# Fitting a nanobody to the edge of BamE

The target is BamE, an outer membrane protein assembly factor, here from the bacterial order Alteromonadales. It belongs to the machinery that inserts proteins into the bacterial outer membrane. The binder is a nanobody, a single antibody domain that makes contact mostly through three loops, CDR1, CDR2 and CDR3. Nobody has measured any of this in the lab: the structures and the binding outcomes alike are computed predictions.

Target sequence: MKSLILFFPILLAGCDKQVLPSGSYELNFVSSVWKKSESAKWREGEDSVRQQMLGSLINENLAGKSREQIINLLGSPSTKMDPDGEGPSLSYPTGPQRESYFAVDYEWLIIQFDSKNNYKSYYLASD

Starting nanobody: DVQLVESGGGLVQPGGSLRLSCAASESLSGFNFIAWYRQGPGEQRELVAVIFKNGRIIYADSVKGRFTISRDNAKNMVYLLMSNLRPEDTAVYYCNRDETGPWGQGTQVTVSS

The predicted pose of the binder on its target:
């Protein structure tokens, strides 16, 4: 068919959001709030503060930043996934694992960098 | 160019209360958040409280249970009700919607020991 696919499907597919768990778009990212020690803690009946900021952080605040700039923005990374803290990626606990009845595991934001130490990609992991 | 103007500071005894006001020159519905910050003598500016567009509120640990942030969309005002004030709450208080500035003149709160 003579579809004008070059106009509609490509635009939507080429700029689609990462599929984040429900609730990841509730709060705008605020660095000083992200850095509070309780922002990754369990909250009754809702996602953690960090989890609620993930959409804003990922979509509006990581692109074009170096590893050092991201550490300044998010604070010291966890050494749990990298005990020396010198691995190529950064890890930040965000909150209890979502989509689990008991939320016994923790959700982690993993940030990856290119060979020049600039932001490349992210993923969420569980422990 | 949005203006945020702080007022309501003053001298108060320990245990006293004050209400700070933040007047916006435009509708609050256009802001993603408005927050109060403070800077004590020789200290860096720190977050006190934030109210997000969706009404969610977050406080610094040092003021939780004593301070209450609120907003009145009809008056384009954000308030900080400070109760049970302590000498360590002495600071210039600022409201802002952008962590990078520019910052207003702020309003001085002094809690005499």
């Amino acid at each position: 068919m003579k579809s004008l696919i070059l106009f509609f499907p490509i635009l939507l597919a080429g700029c689609d959001k990462q599929v984040l768990p429900s609730g990841s778009y509730e709060l705008n990212f605020v660095s000083s709030v992200w850095k509070k020690s309780e922002s990754a803690k369990w909250r009754e009946g809702e996602d953690s503060v960090r989890q609620q900021m993930l959409g804003s952080l990922i979509n509006e605040n990581l692109a074009g930043k170096s590893r050092e700039q991201i550490i300044n923005l998010l604070g010291s990374p966890s050494t749990k996934m990298d005990p020396d803290g010198e691995g190529p990626s950064l890890s930040y606990p965000t909150g209890p694992q979502r989509e689990s009845y008991f939320a016994v595991d923790y959700e982690w934001l993993i940030i990856q960098f290119d060979s020049k130490n600039n932001y490349k990609s992210y993923y969420l992991a569980s422990d | 160019d949005v203006q945020l103007v702080e007022s309501g500071g003053g001298l108060v005894q320990p245990g006293g209360s004050l209400r700070l006001s933040c007047a916006a020159s435009e509708s609050l519905s256009g802001f993603n958040f408005i927050a109060w910050y403070r800077q004590g003598p020789g200290e860096q500016r720190e977050l006190v409280a934030v109210i997000f567009k969706n009404g969610r509120i977050i406080y610094a640990d040092s003021v939780k249970g004593r301070f209450t942030i609120s907003r009145d969309n009809a008056k384009n005002m954000v308030y900080l009700l400070m109760s049970n004030l302590r000498p360590e709450d002495t600071a210039v208080y600022y409201c802002n919607r952008d962590e990078t500035g520019p910052w207003g003149q702020g309003t001085q709160v002094t809690v005499s020991s």

Residues are numbered straight along each chain as shown, not by an antibody scheme.

## The site and the starting pose

The site on BamE mixes greasy and charged residues. Leu27, Val30, Val33 and Val49 offer hydrophobic surface, while Glu26, Lys36, Glu38, Arg43 and Glu46 bring charge, and Ser31, Ser32 and Gln52 can hydrogen-bond.

In the starting model, the nanobody's Phe33 (CDR1) rests on the target's Val30. From CDR2, Phe52 covers Leu27, Val30 and Met53, and Arg56 forms a salt bridge with Glu46. Glu99 in CDR3 hydrogen-bonds with Ser31 and Ser32.

## CDR2 and CDR3 over the greasy patch

The first round makes three swaps: serine in place of Ile58, lysine in place of Tyr59 and lysine in place of Glu99. Ile58 sits against the target's Val33, Lys36 and Val49, Tyr59 makes a backbone hydrogen bond to Lys36, and Glu99 holds Ser31 and Ser32 while touching Val30. The result is a large predicted loss, and the starting design stays. The model finds no reliable placement for the variant, so there are no new contacts to read. Small, polar serine probably cannot replace isoleucine's greasy contact, though the three swaps can't be separated.

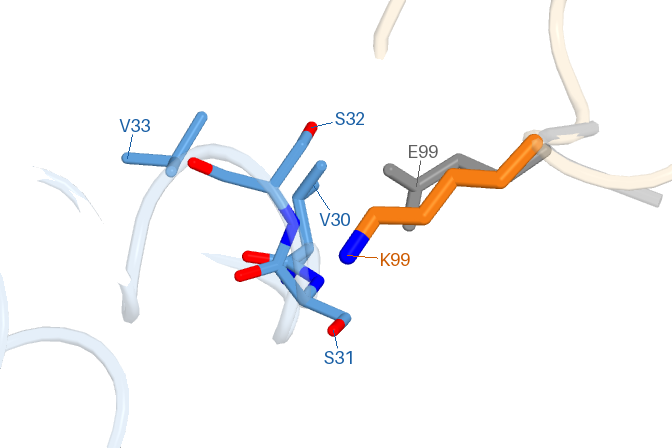
Lysine (orange) in place of the nanobody's Glu99 (gray), modeled onto the earlier pose near the target's Val30, Ser31, Ser32 and Val33 (blue). Here and below, any dashes link polar atoms that lie close in one sampled model; a bond that most other predictions lack is treated as absent in the text.

The next round puts leucine in place of Phe52 and asparagine in place of Asp98. Phe52 covers the target's Leu27, Val30 and Met53; Asp98 has no lasting contact. Predicted binding is improved, and both swaps are carried forward. Leu52 now nestles against Leu27, Val33 and Val49. Nearby, the nanobody's Leu47 gains contact with Val33 and Lys36, and its Tyr37 hydrogen-bonds with Ser32, while Asp61 gives up a salt bridge with Lys36. Leucine is likely a good match for this greasy trio; Asn98 still touches nothing steadily, so its share is unclear.

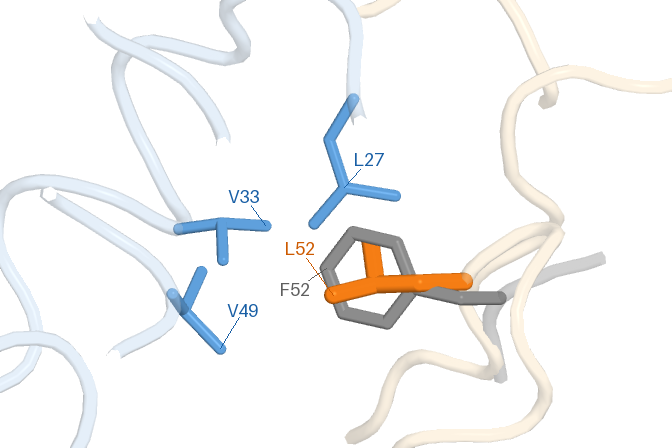
Leucine in place of the nanobody's Phe52, beside the target's Leu27, Val33 and Val49.

Now come phenylalanine in place of Lys53 and leucine in place of Asn54. In the working design both old residues lie against the target's Leu27, and Asn54 also hydrogen-bonds with Gln52. Predicted affinity is much lower, so neither swap is kept. No dependable pose emerges. Leucine's side chain cannot hydrogen-bond, so the link to Gln52 has to go, which may be part of the problem.

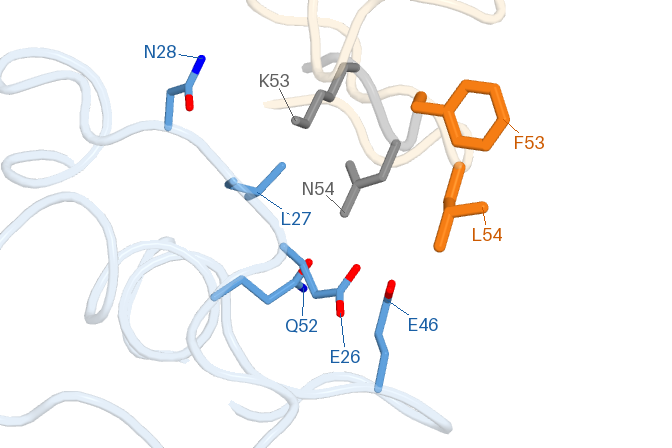
Phenylalanine in place of the nanobody's Lys53 and leucine in place of Asn54, near the target's Glu26, Leu27, Asn28, Glu46 and Gln52.

## Position 56 and the charged corner

Here the swaps are serine in place of Asn54 and tyrosine in place of Arg56. Arg56 is busy: it packs against the target's Arg43 and Val49, pairs with Glu46, and hydrogen-bonds with Gln52 and the backbone of Asp47, despite sitting near the like charge of Arg43. Asn54 still has its Leu27 and Gln52 contacts. The pair is expected to hurt, by a plain margin, and the working design stands. Tyr56 keeps Arg43 and Val49 but none of the polar links; Ser54 hydrogen-bonds with Arg43 instead. Leu52 also leaves Val49, and Lys53 leaves Leu27. Serine's small size may explain the packing lost at position 54, but the pair can't be split.

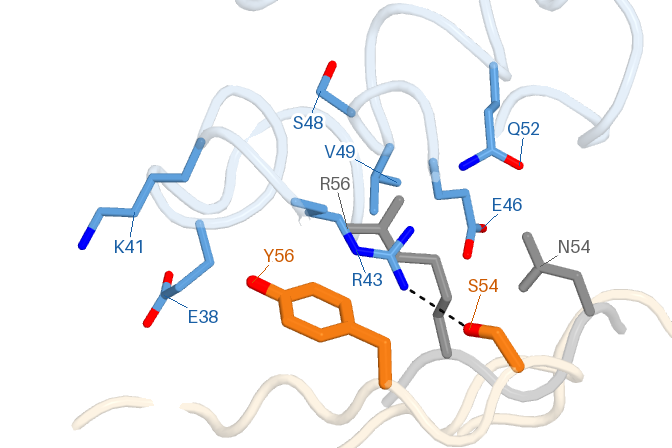
Serine in place of the nanobody's Asn54 and tyrosine in place of Arg56, near the target's Arg43, Glu46, Val49 and Gln52.

Tyrosine in place of Arg56 returns, joined by proline in place of Asn32 and asparagine in place of Thr100. Asn32 packs against the target's Asn28 and hydrogen-bonds to its backbone, Arg56 has the contacts just described, and Thr100 has none that last. A large predicted loss follows, and all three are dropped. The model offers no trustworthy arrangement. Proline's side chain cannot hydrogen-bond as asparagine's does, which may matter here, but the contacts can't settle it.

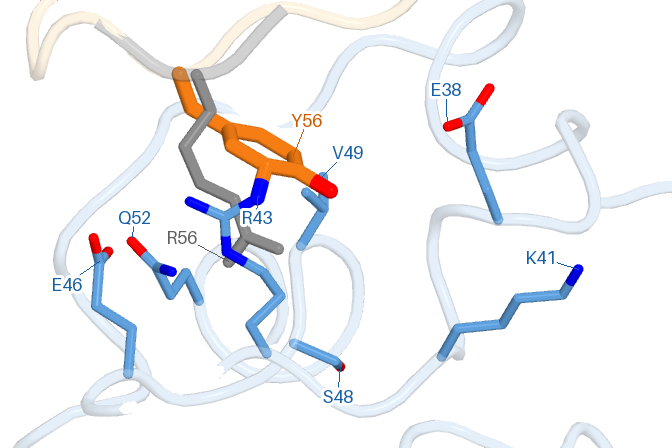
Tyrosine in place of the nanobody's Arg56, near the target's Arg43, Glu46, Val49 and Gln52.

The following round has aspartate in place of Leu52, threonine in place of Lys53 and tyrosine in place of Ile58. Leu52 covers the target's Leu27, Val33 and Val49; Lys53 lies on Leu27; Ile58 now rests on Lys36 and Glu38. Predicted binding is strongly reduced, and the working design is unchanged. Again the pose is unresolved. A charged aspartate facing three greasy residues is a likely culprit, though not an isolated one.

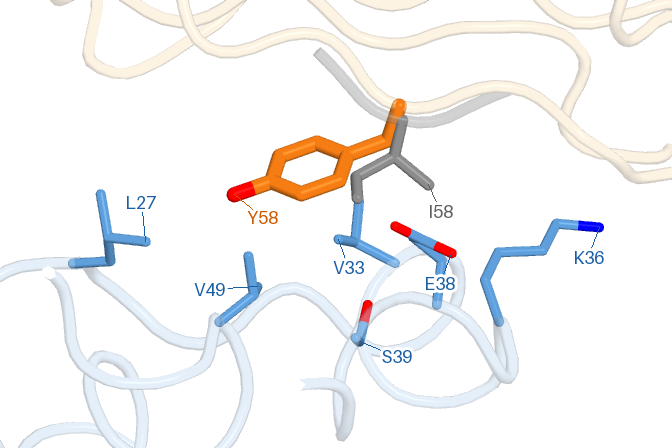
Tyrosine in place of the nanobody's Ile58, modeled onto the earlier pose near the target's Val33, Lys36, Glu38 and Val49.

Next, valine takes the place of Ile34 and tyrosine the place of Arg56. Ile34 has no steady contact with the target, while Arg56 keeps its full set around Arg43 and Glu46. The model predicts much weaker binding, and both swaps are set aside. No firm pose is found, and the old contacts don't explain why so mild a change as isoleucine to valine should accompany so large a drop.

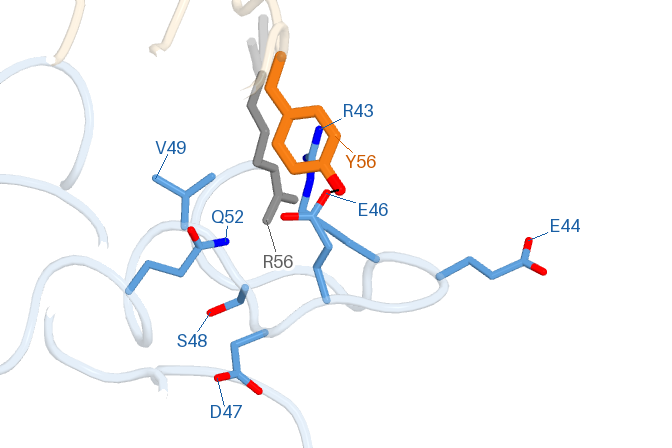
Tyrosine in place of the nanobody's Arg56, near the target's Arg43, Glu46, Asp47, Val49 and Gln52.

Another round tries glutamine in place of Arg56, glutamine in place of Ile57 and asparagine in place of Glu99. Ile57 only grazes the target's Arg43, but Arg56 and Glu99 are both well connected, to Glu46 and to Ser31 and Ser32 respectively. Predicted affinity falls steeply, and nothing is carried forward. The interface can't be placed with confidence. Glutamine at 56 has neither arginine's charge nor an aromatic ring, a plausible weakness among several changes.

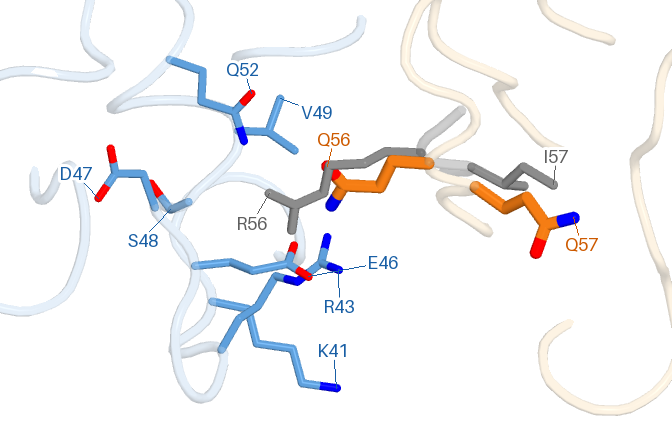
Glutamine in place of the nanobody's Arg56 and of Ile57, near the target's Arg43, Glu46, Asp47 and Gln52.

## Where CDR1 meets CDR2

This round combines valine in place of Phe33, isoleucine in place of Leu52 and asparagine in place of Arg56. Phe33 sits on the target's Val30, Leu52 on Leu27, Val33 and Val49, and Arg56 on its charged corner. The outcome is a plain predicted loss, and the working design remains. Val33 does reach Leu27 as well as Val30, but Ile52 loses the target's Val33. Asn56 keeps Arg43 and hydrogen-bonds with Glu46, without touching Val49. Asn32 and Lys53 gain hydrogen bonds to Glu26's backbone, while Asn54 loses Leu27 and Gln52. Asparagine's smaller, uncharged side chain probably makes a poorer anchor at 56.

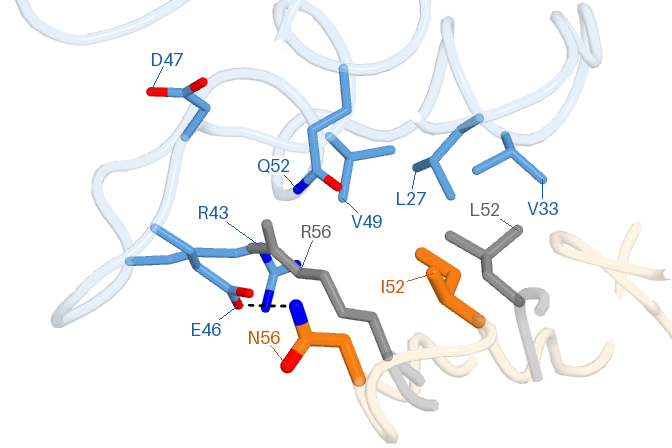
Isoleucine in place of the nanobody's Leu52 and asparagine in place of Arg56, near the target's Leu27, Val33, Arg43, Glu46 and Val49.

Proline in place of Asn32 and tyrosine in place of Arg56 now appear without the earlier change at Thr100. The old residues hold the target's Asn28 and the Arg43–Glu46 corner. The pair is expected to hurt badly, and is not kept. The pose is still uncertain. This shows that the earlier trouble does not depend on the Thr100 swap, but not which of the two remaining swaps matters more.

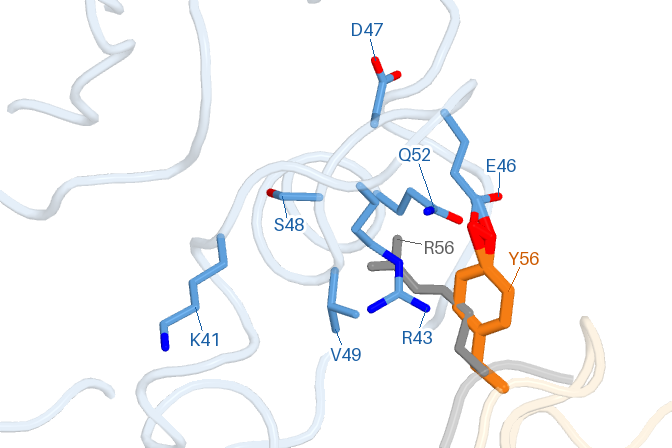
Tyrosine in place of the nanobody's Arg56, near the target's Arg43, Glu46, Asp47, Val49 and Gln52.

Asparagine in place of Phe33 is paired with aspartate in place of Asn98, which restores the starting residue there. Phe33 covers the target's Val30; Asn98 makes no lasting contact. Predicted binding is reduced, plainly rather than drastically, and the working design holds. Asn33 and Asp98 each brush Val30 only lightly. A polar side chain is likely a poor partner for greasy Val30.

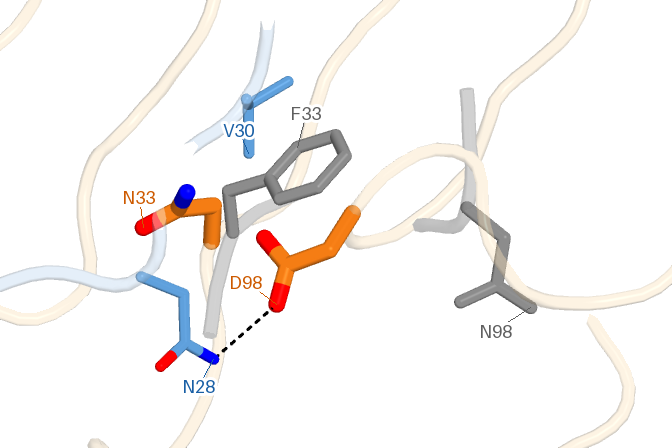
Asparagine in place of the nanobody's Phe33 and aspartate in place of Asn98, near the target's Asn28 and Val30.

Next are tryptophan in place of Asn54, glutamine in place of Arg56 and methionine in place of Glu99. These replace contacts with the target's Leu27 and Gln52, the Arg43–Glu46 corner, and Ser31 and Ser32. There is a large predicted loss, and all three swaps are discarded. The model settles on no clear pose. Methionine is uncharged and greasy, so it probably cannot stand in for Glu99's hydrogen bonds with the serines.

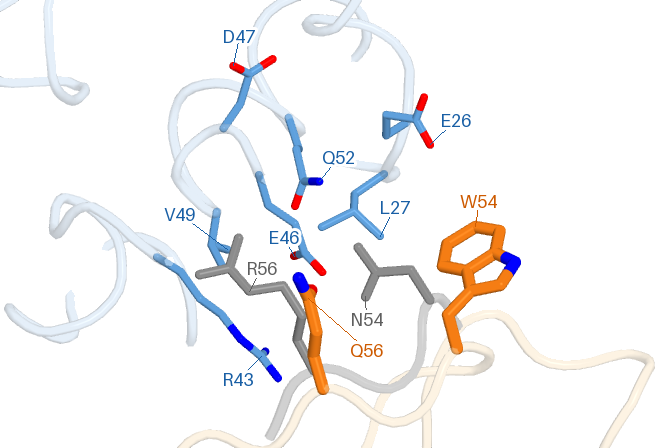
Tryptophan in place of the nanobody's Asn54 and glutamine in place of Arg56, modeled onto the earlier pose near the target's Leu27, Arg43, Glu46 and Gln52.

The next combination is isoleucine in place of Phe31, leucine in place of Phe33 and tyrosine in place of Arg56. Phe31 has no steady contact, Phe33 rests on the target's Val30, and Arg56 has its usual network. Predicted affinity is higher, and all three swaps join the working design. Leu33 keeps Val30, and Tyr56 keeps Arg43 and Val49 while losing the salt bridge and hydrogen bonds. Asn32 moves from Asn28 to Leu27 and hydrogen-bonds to Glu26's backbone; Asn54 hydrogen-bonds with Glu46. Leu52 loses Val49, and Tyr37 loses Ser32. Leucine likely suits Val30 because it stays greasy, but the contacts don't show why Tyr56 fares better in this company.

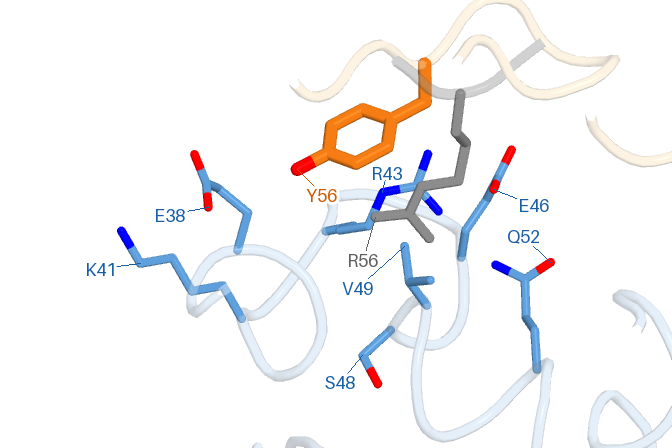
Tyrosine in place of the nanobody's Arg56, near the target's Arg43, Glu46, Val49 and Gln52.

## The edge by Glu26 and Gln52

Proline in place of Asn32 comes back, now with tyrosine in place of Lys53. In the updated working design, Asn32 touches the target's Leu27 and hydrogen-bonds to Glu26's backbone, while Lys53 forms a salt bridge with Glu26. The pair brings a predicted gain, and both swaps are carried forward. Pro32 keeps Leu27. Tyr53 lies over Glu26 and Leu27 and hydrogen-bonds with Gln52. Tyrosine plausibly works here by joining an aromatic ring to a polar group, though Pro32 may contribute too.

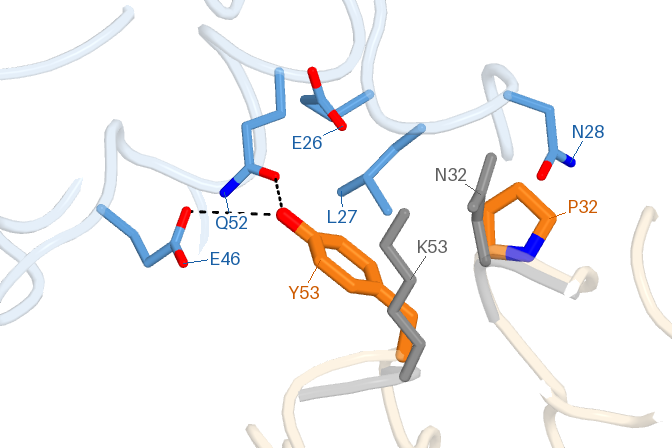
Proline in place of the nanobody's Asn32 and tyrosine in place of Lys53, near the target's Glu26, Leu27, Asn28 and Gln52.

Then come isoleucine in place of Val50, serine in place of Tyr53 and serine in place of Asn54. Val50 sits on the target's Val33, Tyr53 on Glu26, Leu27 and Gln52, and Asn54 just skims Arg43 and Glu46. Predicted binding is far weaker, so the working design stays. Ile50 keeps Val33 and Ser54 hydrogen-bonds with Arg43 and Glu46, but Ser53 holds nothing steadily. Leu33 slips off Val30, and Arg97 loses its backbone hydrogen bond to Asn28. Serine is probably too small to replace Tyr53.

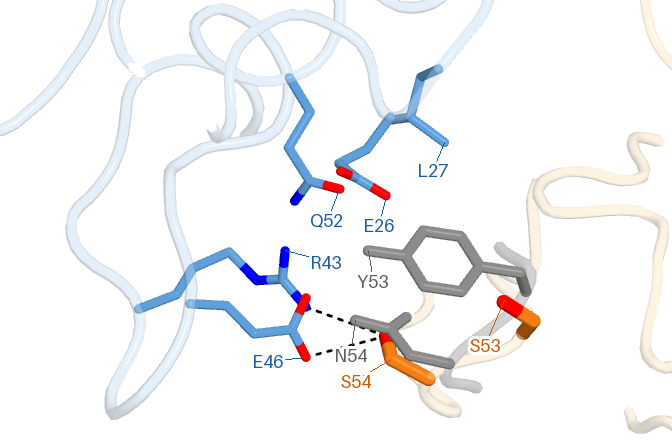
Serine in place of the nanobody's Tyr53 and of Asn54, near the target's Glu26, Leu27, Arg43, Glu46 and Gln52.

Isoleucine in place of Val50 appears again, with aspartate in place of Asn54. The old residues touch the target's Val33 and, lightly, Arg43 and Glu46. Once more the predicted loss is large, and neither swap is kept. Ile50 still meets Val33, and Asp54 forms a salt bridge with Arg43 but sits near the like charge of Glu46. Leu33 gains Val33 and Tyr37 gains Ser32, while Tyr53 leaves Glu26 and Arg97 again loses Asn28. Repulsion from Glu46 may contribute, but the contacts don't account for so large a drop.

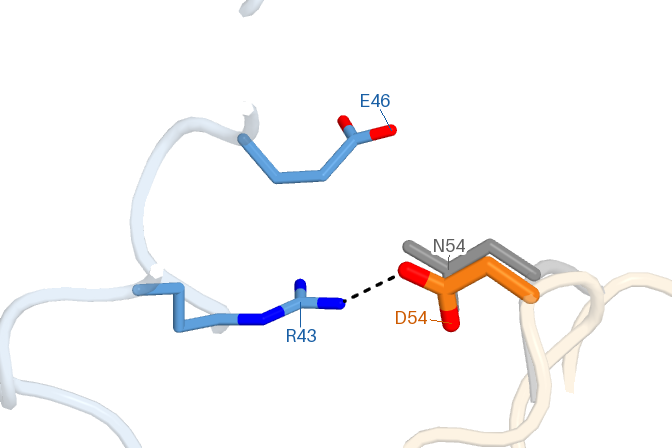
Aspartate in place of the nanobody's Asn54, near the target's Arg43 and Glu46.

## The design that comes out ahead

The best design overall is the one carrying Ile31, Pro32, Leu33, Leu52, Tyr53, Tyr56 and Asn98. Its predicted gain over the starting nanobody is large, and its modeled interface is confident.

Final nanobody: DVQLVESGGGLVQPGGSLRLSCAASESLSGIPLIAWYRQGPGEQRELVAVILYNGYIIYADSVKGRFTISRDNAKNMVYLLMSNLRPEDTAVYYCNRNETGPWGQGTQVTVSS

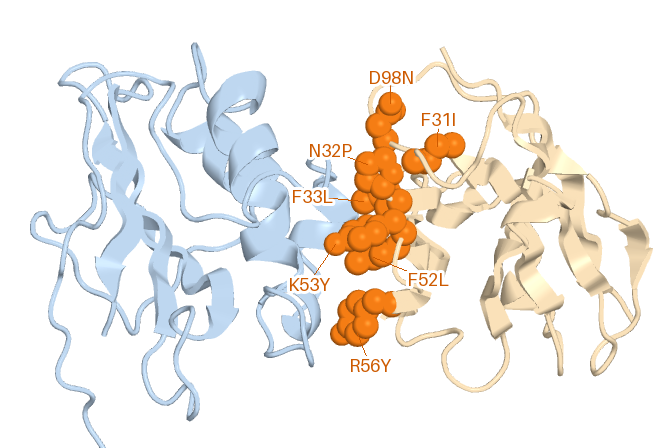
The whole final complex, with BamE in pale blue, the nanobody in pale orange and the side chains that differ from the start as orange spheres.

## What this site wants from a binder

The predictions favor greasy, mid-sized side chains over the target's hydrophobic patch. Leucine at binder position 33 covers Val30, and leucine at 52 covers Leu27. Asparagine at 33 and aspartate at 52 both appear in losing rounds, as do the milder valine at 33 and isoleucine at 52, always alongside other swaps. Ile58, beside Lys36 and Glu38, is also best left alone: serine and tyrosine there both come with large losses.

At the edge, Tyr53 serves Glu26, Leu27 and Gln52 together. Phenylalanine, threonine and serine at 53 all sit in losing combinations. Pro32 depends on its surroundings, failing beside Arg56 swaps in the earlier design and succeeding later with Tyr53.

Position 56 teaches the same caution. Tyr56 loses in several rounds, then belongs to a winning one, so its value seems to depend on its neighbors. Glutamine and asparagine have no winning round there.

In CDR3, keep an acid at 99 to hydrogen-bond with Ser31 and Ser32; lysine, asparagine and methionine all accompany losses. Finally, be wary of changing Val50 or Asn54. Every round that touches either is predicted to lose, even when new polar contacts appear, though no round tests either one alone.